# Side-chain changes in a minibinder against a Daldinia NUDIX hydrolase domain-like protein

The starting design is a 64-residue minibinder that lays two helices against its target, a NUDIX hydrolase domain-like protein from Daldinia.

Target sequence: MTTFVTCRRGCVHWGNRGAAGLLVYRYLTSGEVQMLLGLRAEQCDHPLTWATIGGAIENGESARQAMEREVMEEIGLNIREFLWPVGEVIDDHGGWSYITFVADPRKHFEISDLKLDTNEIKKVEWVTRKDLASRNLHPNFAAFVKDKLDIWVPPDVDPSVVHLYILNYGSGPMEI

Starting binder sequence: MIDIIIHALFTLVAEYFGKNDFEKEDKYTDKFEEVRTAYKNGLSEEEAKKRAIEVYEEFLEDIK

Structure prediction before any mutation:
Amino acid sequence: MTTFVTCRRGCVHWGNRGAAGLLVYRYLTSGEVQMLLGLRAEQCDHPLTWATIGGAIENGESARQAMEREVMEEIGLNIREFLWPVGEVIDDHGGWSYITFVADPRKHFEISDLKLDTNEIKKVEWVTRKDLASRNLHPNFAAFVKDKLDIWVPPDVDPSVVHLYILNYGSGPMEI
Amino acid sequence: MIDIIIHALFTLVAEYFGKNDFEKEDKYTDKFEEVRTAYKNGLSEEEAKKRAIEVYEEFLEDIK
Repeated sequence: MTTFVTCRRGCVHWGNRGAAGLLVYRYLTSGEVQMLLGLRAEQCDHPLTWATIGGAIENGESARQAMEREVMEEIGLNIREFLWPVGEVIDDHGGWSYITFVADPRKHFEISDLKLDTNEIKKVEWVTRKDLASRNLHPNFAAFVKDKLDIWVPPDVDPSVVHLYILNYGSGPMEI
Repeated sequence: MIDIIIHALFTLVAEYFGKNDFEKEDKYTDKFEEVRTAYKNGLSEEEAKKRAIEVYEEFLEDIK
């Protein structure tokens, strides 16, 4: 049974087994990097905040299994088919943790191809680093942006470099 | 730059296995992920490139 838990830092979190989420980045043909974020629905905790796609780990699941389940349920994206792994980022609060799985595209997809569960995610957008400054971020994602983003999400690159990226996975996802 | 190089190597390996042989592909996908993670955790770009090339060379040797 999933419940709220208080971590050793004194914060209250949904998911007594921890939580897991997905951060996808991609290159535009300009060389600029975008991240896929979801706007949390009104009925969620921390409503109308922007975050990675994810949720609480359920009984019997690994963090990866939870992330894959939540991504399929909330936006209808098959991780295995569409993404390459980059790594895992653990935010251990003591008694509760959040694991962010970072990935980039294996195969092109459009936001319009996604099937959103609007009870959980109001909308999904590709956003740049610059756009993050103007967004109301979920507190855990805000901490990731402060401490981890520049490590785990690559910087913008010269447009000439991005042609190698396009050639290596077929039709450009978004004009890569 | 190294992110793009490793992405390219993933793609080349995946094109070889493109017939639903995920278990065989995963051997290399897992190793490329390890290199990406090591780079993010402070491995130099030069060493990350070397390790990524070694994974790709292992793949080439294995498919002979």

On the binder's first helix, I4 nestles among target Y27, V157, V161, L164 and Y165, while F10 meets target W84 and P85. The second helix runs from target R80, along the strand that carries W84 to E88, and on to I151 and W152, forming salt bridges on the way.

All structures and outcomes here are computed predictions, untested in the laboratory. Each trial alters the best design so far, called the parent, and is compared with it. Changes always refer to binder residues.

## A8F

What happens when alanine 8 in the first helix becomes phenylalanine? A8F is predicted to destabilize the complex severely. The alanine only grazes target N168, and the variant cannot be placed reliably, so its contacts are unknown. There may be too little room here for an aromatic ring.

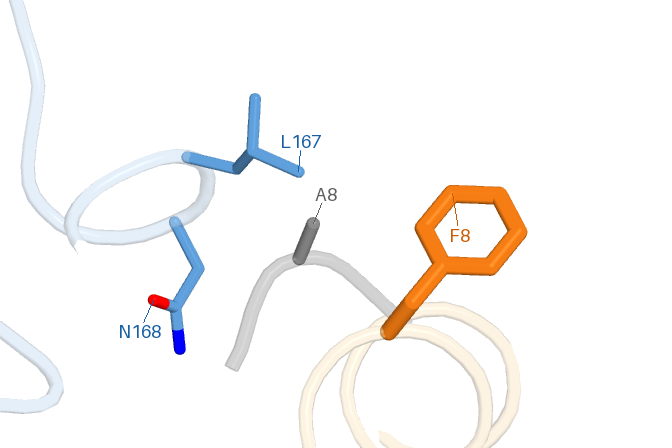
A8F is shown near target L167 and N168, with the old side chain in gray, the new one in orange and target residues in blue. Each close-up shows one of several predicted models, with close polar atoms joined by dashes; some don't hold up in repeat predictions, and the text doesn't count them.

## E25P

How does proline fare at position 25 in the second helix? With E25P, predicted binding is greatly reduced. The glutamate rests against target W84 and forms a salt bridge with target R106, while the variant has no dependable placement. Proline removes the charge and tends to disrupt helices, and either effect could contribute.

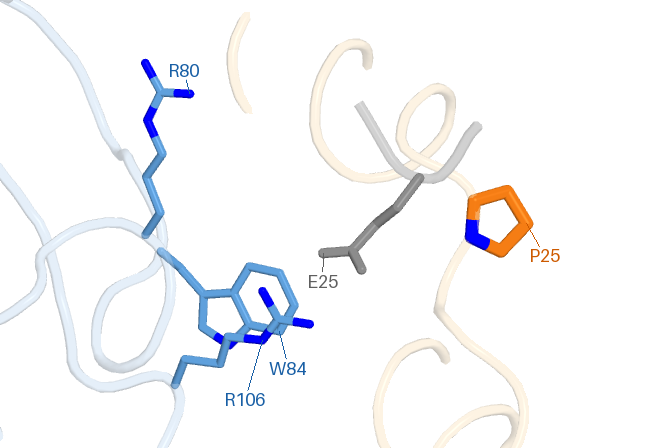
E25P is shown with target R80, W84 and R106.

## N41L

What does leucine do in place of asparagine 41? N41L is predicted to stabilize the complex and is carried forward in the new parent. The asparagine, on the second helix, hardly reaches target W152, whereas leucine settles against it. A nonpolar side chain probably suits the broad tryptophan ring better than an amide does.

Binder T37 also gains contact with that ring, and binder D3 leaves target P154 to form a hydrogen bond with target Y25, near the like charge of target D104.

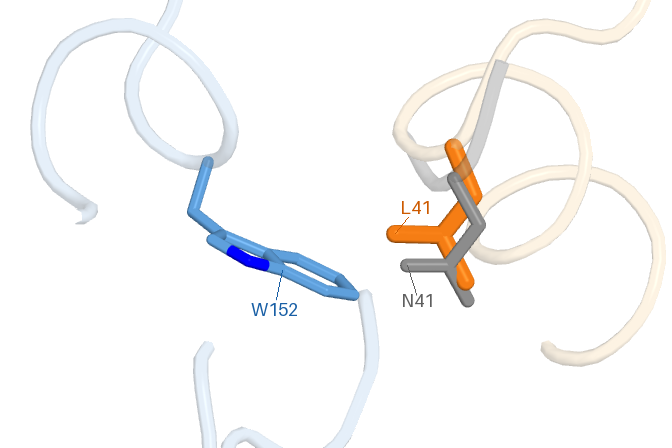
N41L is shown beside target W152.

## A14L

What follows when alanine 14 in the first helix becomes leucine? Predicted binding is essentially unchanged by A14L, so the parent stays. Both side chains touch target W84, and the larger one finds no new partner. Elsewhere, binder F22 loses contact with target R80. Extra bulk seems to be tolerated here without adding much.

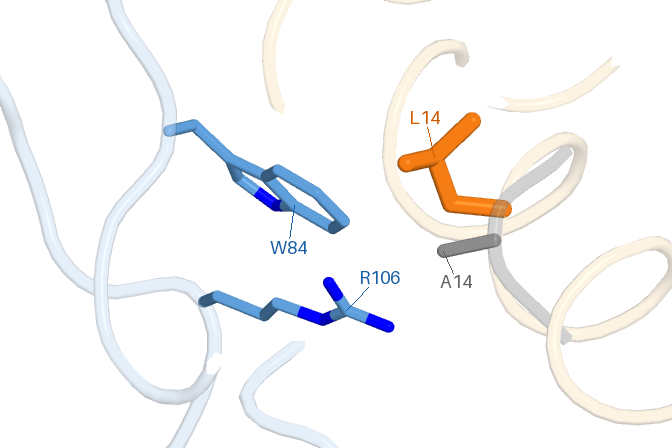
A14L is shown with target W84 and R106.

## R36L

How does the complex respond to leucine at position 36? R36L sharply reduces predicted binding. From the second helix, the arginine donates a hydrogen bond to the backbone of target P85, lies against target V86 and forms a salt bridge with target D104. Leucine merely brushes P85 and V86. It can make neither polar interaction, which probably explains the loss.

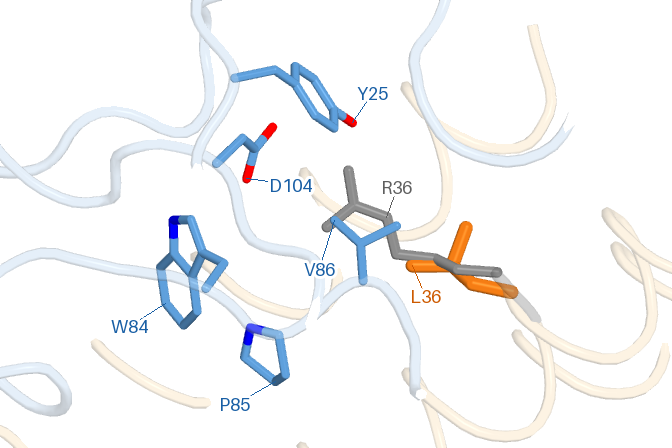
R36L is shown with target Y25, W84, P85, V86 and D104.

## H7D

What if histidine 7 in the first helix becomes aspartate? H7D is predicted to destabilize the complex greatly. In the parent, the histidine sits among the rings of target W84, Y165 and Y169. The variant's position is uncertain, but a small, charged carboxylate is plausibly a poor match for these aromatics and may be repelled by nearby target D104.

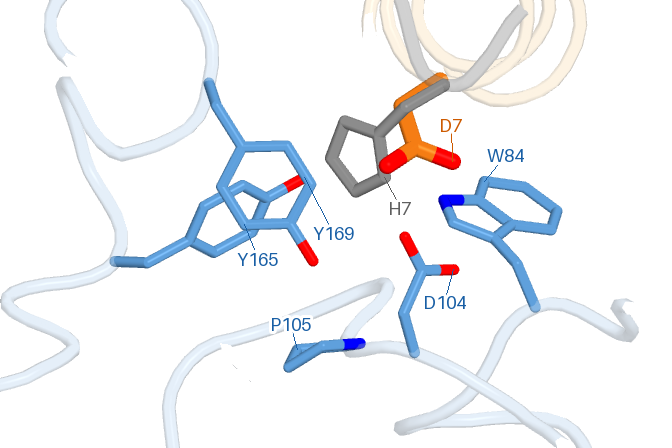
H7D is shown with the variant laid onto the parent's pose, among target W84, D104, P105, Y165 and Y169.

## E33H

What comes of exchanging glutamate 33 for histidine? Predicted binding is much reduced with E33H. This second-helix glutamate forms a salt bridge with target R64 and touches target P85 and G87, although it lies near the negative charge of target E88. Histidine keeps the P85 and G87 contacts but makes no salt bridge, a likely source of the penalty. Binder F10 also loses touch with target P85.

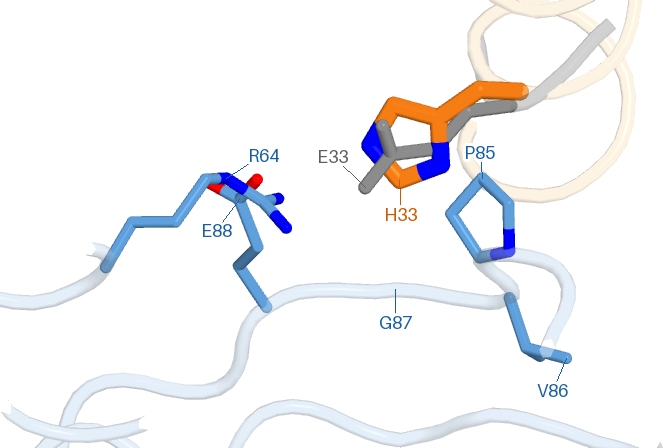
E33H is shown with target R64, P85, V86, G87 and E88.

## R36Q

How does glutamine compare with arginine at position 36? R36Q is predicted to destabilize the complex strongly, and no trustworthy bound arrangement emerges. Glutamine can donate hydrogen bonds, but it is shorter and neutral. Polarity alone apparently cannot replace the arginine's links to target D104 and the backbone of target P85.

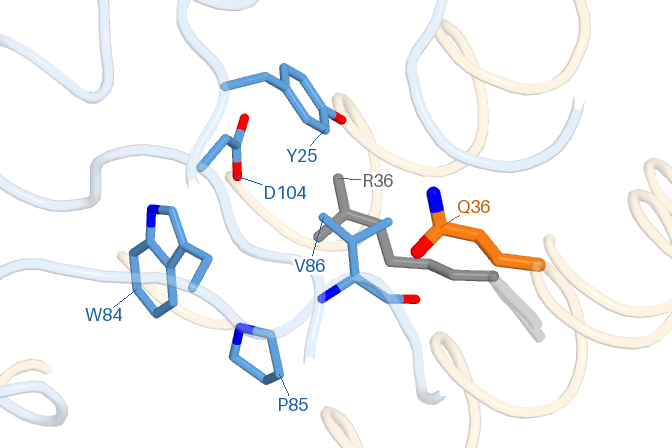
R36Q is shown with target Y25, W84, P85, V86 and D104.

## F10K

What is the effect of lysine at position 10 in the first helix? F10K reduces predicted binding. Phenylalanine lies against target W84 and P85, while lysine keeps W84, gives up P85 and forms a salt bridge with target D104. Binder A14 and G18 gain contacts with target R106, and binder E25 loses its contact with target W84.

A new salt bridge is no guarantee of a better design. The cost of drawing a charge out of water into a partly nonpolar site may outweigh it.

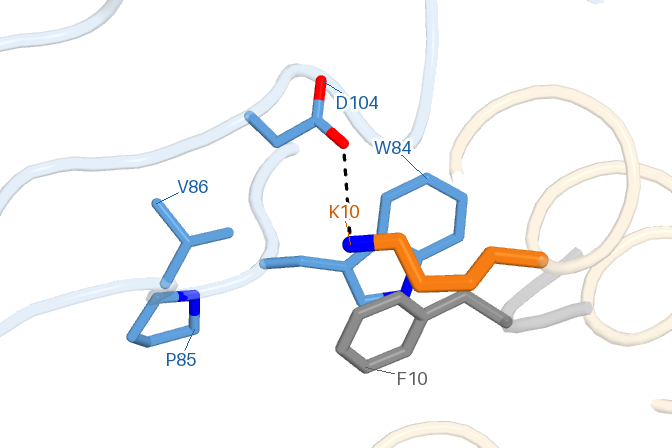
F10K is shown with target W84, P85, V86 and D104.

## R36I

What happens with isoleucine at position 36? Predicted binding is reduced by a wide margin with R36I. The variant cannot be positioned with confidence, and isoleucine has no means of reproducing the arginine's salt bridge or side-chain hydrogen bond. Together with leucine and glutamine, it suggests that this site depends on arginine's combination of reach, charge and hydrogen bonding.

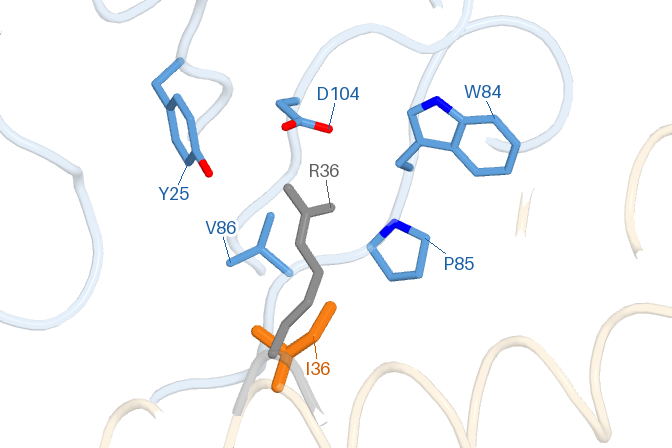
R36I is shown with target Y25, W84, P85, V86 and D104.

## E25I

Where does replacing glutamate 25 with isoleucine lead? E25I leaves predicted binding about the same and is not kept. Isoleucine still leans on target W84 but has no salt bridge with target R106. That bridge therefore seems dispensable, at least when a nonpolar side chain maintains the tryptophan contact. Lost charge alone is thus unlikely to explain the proline result.

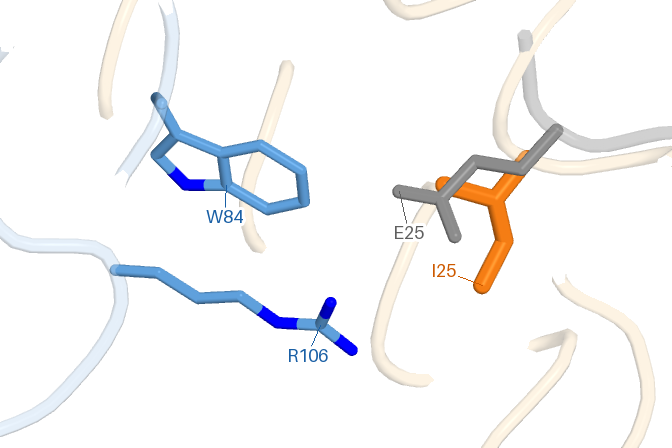
E25I is shown with target W84 and R106.

## E25D

How does aspartate behave at the same position? E25D is predicted to destabilize the complex severely, leaving no reliable view of its contacts. Aspartate keeps the charge but is one methylene shorter than glutamate and less favorable in a helix. Since isoleucine is tolerated, poorer contact with target W84 or a less stable helix could account for both aspartate and proline.

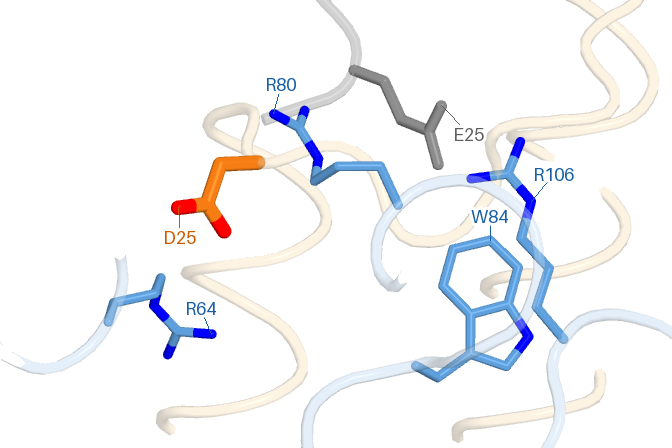
E25D is shown with the variant laid onto the parent's pose, near target R64, R80, W84 and R106.

## E33N

What does asparagine do at position 33? E33N greatly reduces predicted binding. Asparagine touches target P85 and V86 and forms a hydrogen bond with the V86 backbone, but the glutamate's salt bridge with target R64 is gone. As with histidine, binder F10 loses contact with target P85. The new hydrogen bond apparently cannot make up for the missing charge pair.

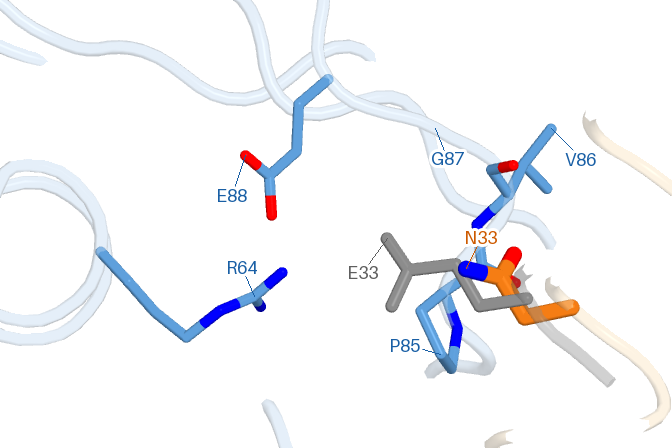
E33N is shown with target R64, P85, V86, G87 and E88.

## F22L

What if phenylalanine 22 in the second helix becomes leucine? With F22L, predicted binding is roughly unchanged, and the parent is retained. The ring rests against target R80, whereas leucine only skims target R80 and R106. Binder T37 also loses contact with target W152. The ring's contact seems to contribute little in this parent.

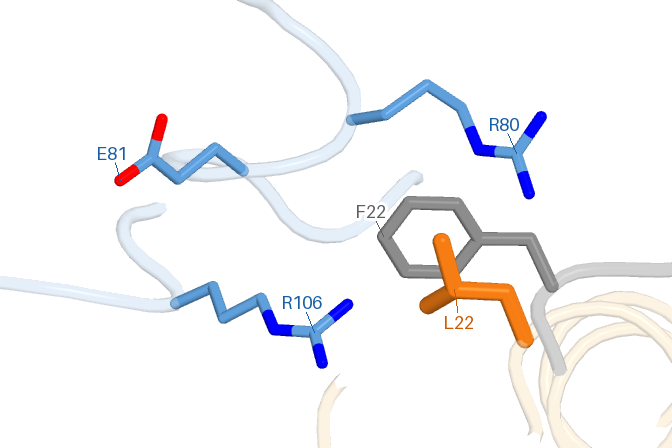
F22L is shown with target R80, E81 and R106.

## E33K

How does the complex respond to lysine at position 33? E33K is predicted to stabilize it, and the parent becomes N41L + E33K. Glutamate pairs with target R64 while lying close to the like charge of target E88. Lysine reverses the arrangement, pairing with E88 while lying close to R64, and keeps the contact with target P85.

With both charges on offer, the site appears to reward a salt bridge of either sign, which histidine and asparagine do not form. The contacts alone do not explain why lysine comes out ahead.

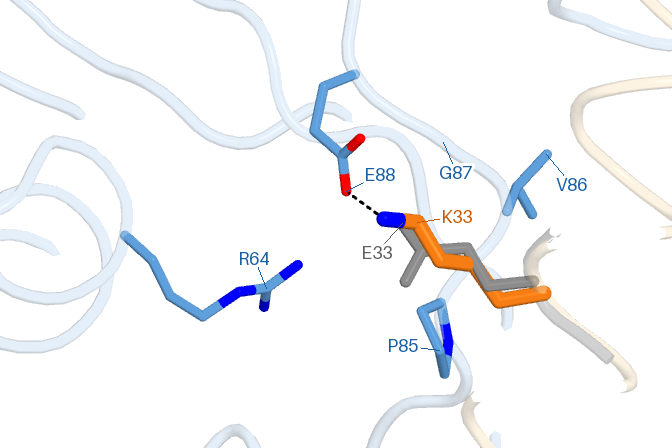
E33K is shown with target R64, P85, V86, G87 and E88.

## F10L

What follows when phenylalanine 10 becomes leucine? Predicted binding is improved by F10L, and the change is kept. Leucine stays against target W84 and gives up target P85. Elsewhere, binder D3 regains target P154 and binder F22 reaches target E81.

Lysine here also loses P85 yet fares worse, which suggests that staying nonpolar matters more than that contact. The smaller leucine may let the helices settle more comfortably, though the contacts do not establish this.

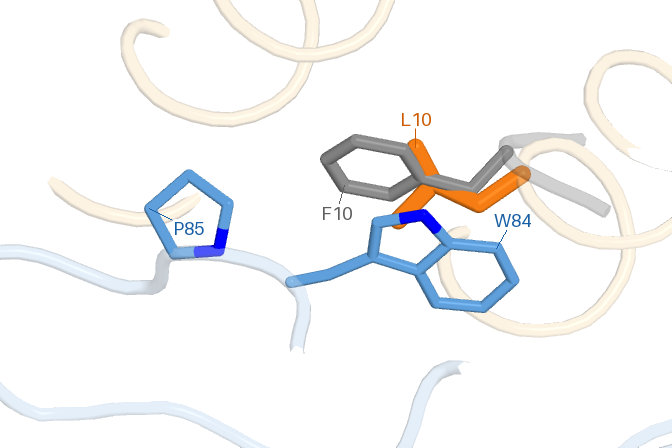
F10L is shown with target W84 and P85.

## N41L + E33K + F10L

The best design overall combines N41L + E33K + F10L. Its predicted binding is greatly improved over the start, and its interface is modelled with confidence.

Final binder sequence: MIDIIIHALLTLVAEYFGKNDFEKEDKYTDKFKEVRTAYKLGLSEEEAKKRAIEVYEEFLEDIK

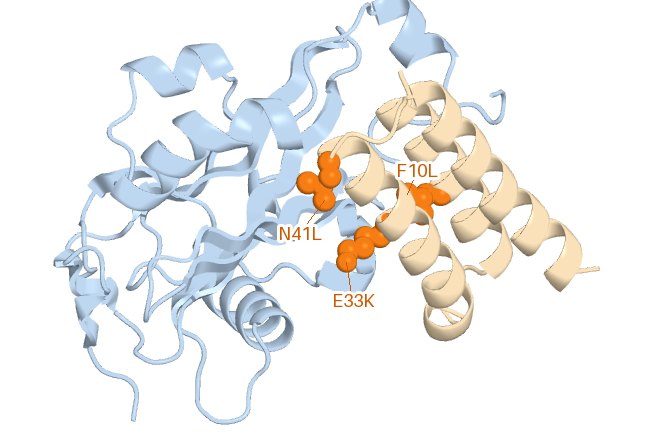
The whole final complex is shown with the target in pale blue, the binder in pale orange and the side chains of N41L + E33K + F10L as orange spheres.

## What the predictions favor against this target

The modelled interface centres on the target strand from W84 to E88. Here the predictions favor arginine at binder position 36, linking the target's P85 backbone and D104. At position 33 they favor a side chain that forms a salt bridge, with lysine to target E88 preferred over glutamate to target R64.

The target's tryptophans appear to suit nonpolar partners, with leucine favored at binder position 41 against W152 and at position 10 against W84. Binder H7 also meets W84 and is best retained, while position 25 seems to need enough side chain to touch that ring, as glutamate and isoleucine do. Binder I4, D26, T29, T37 and K40 make further contacts, but no trial tests them.

The predictions argue against phenylalanine at binder position 8, aspartate at 7, lysine at 10, proline or aspartate at 25, histidine or asparagine at 33, and leucine, isoleucine or glutamine at 36. Leucine at 14 or 22 is tolerated but brings no predicted gain.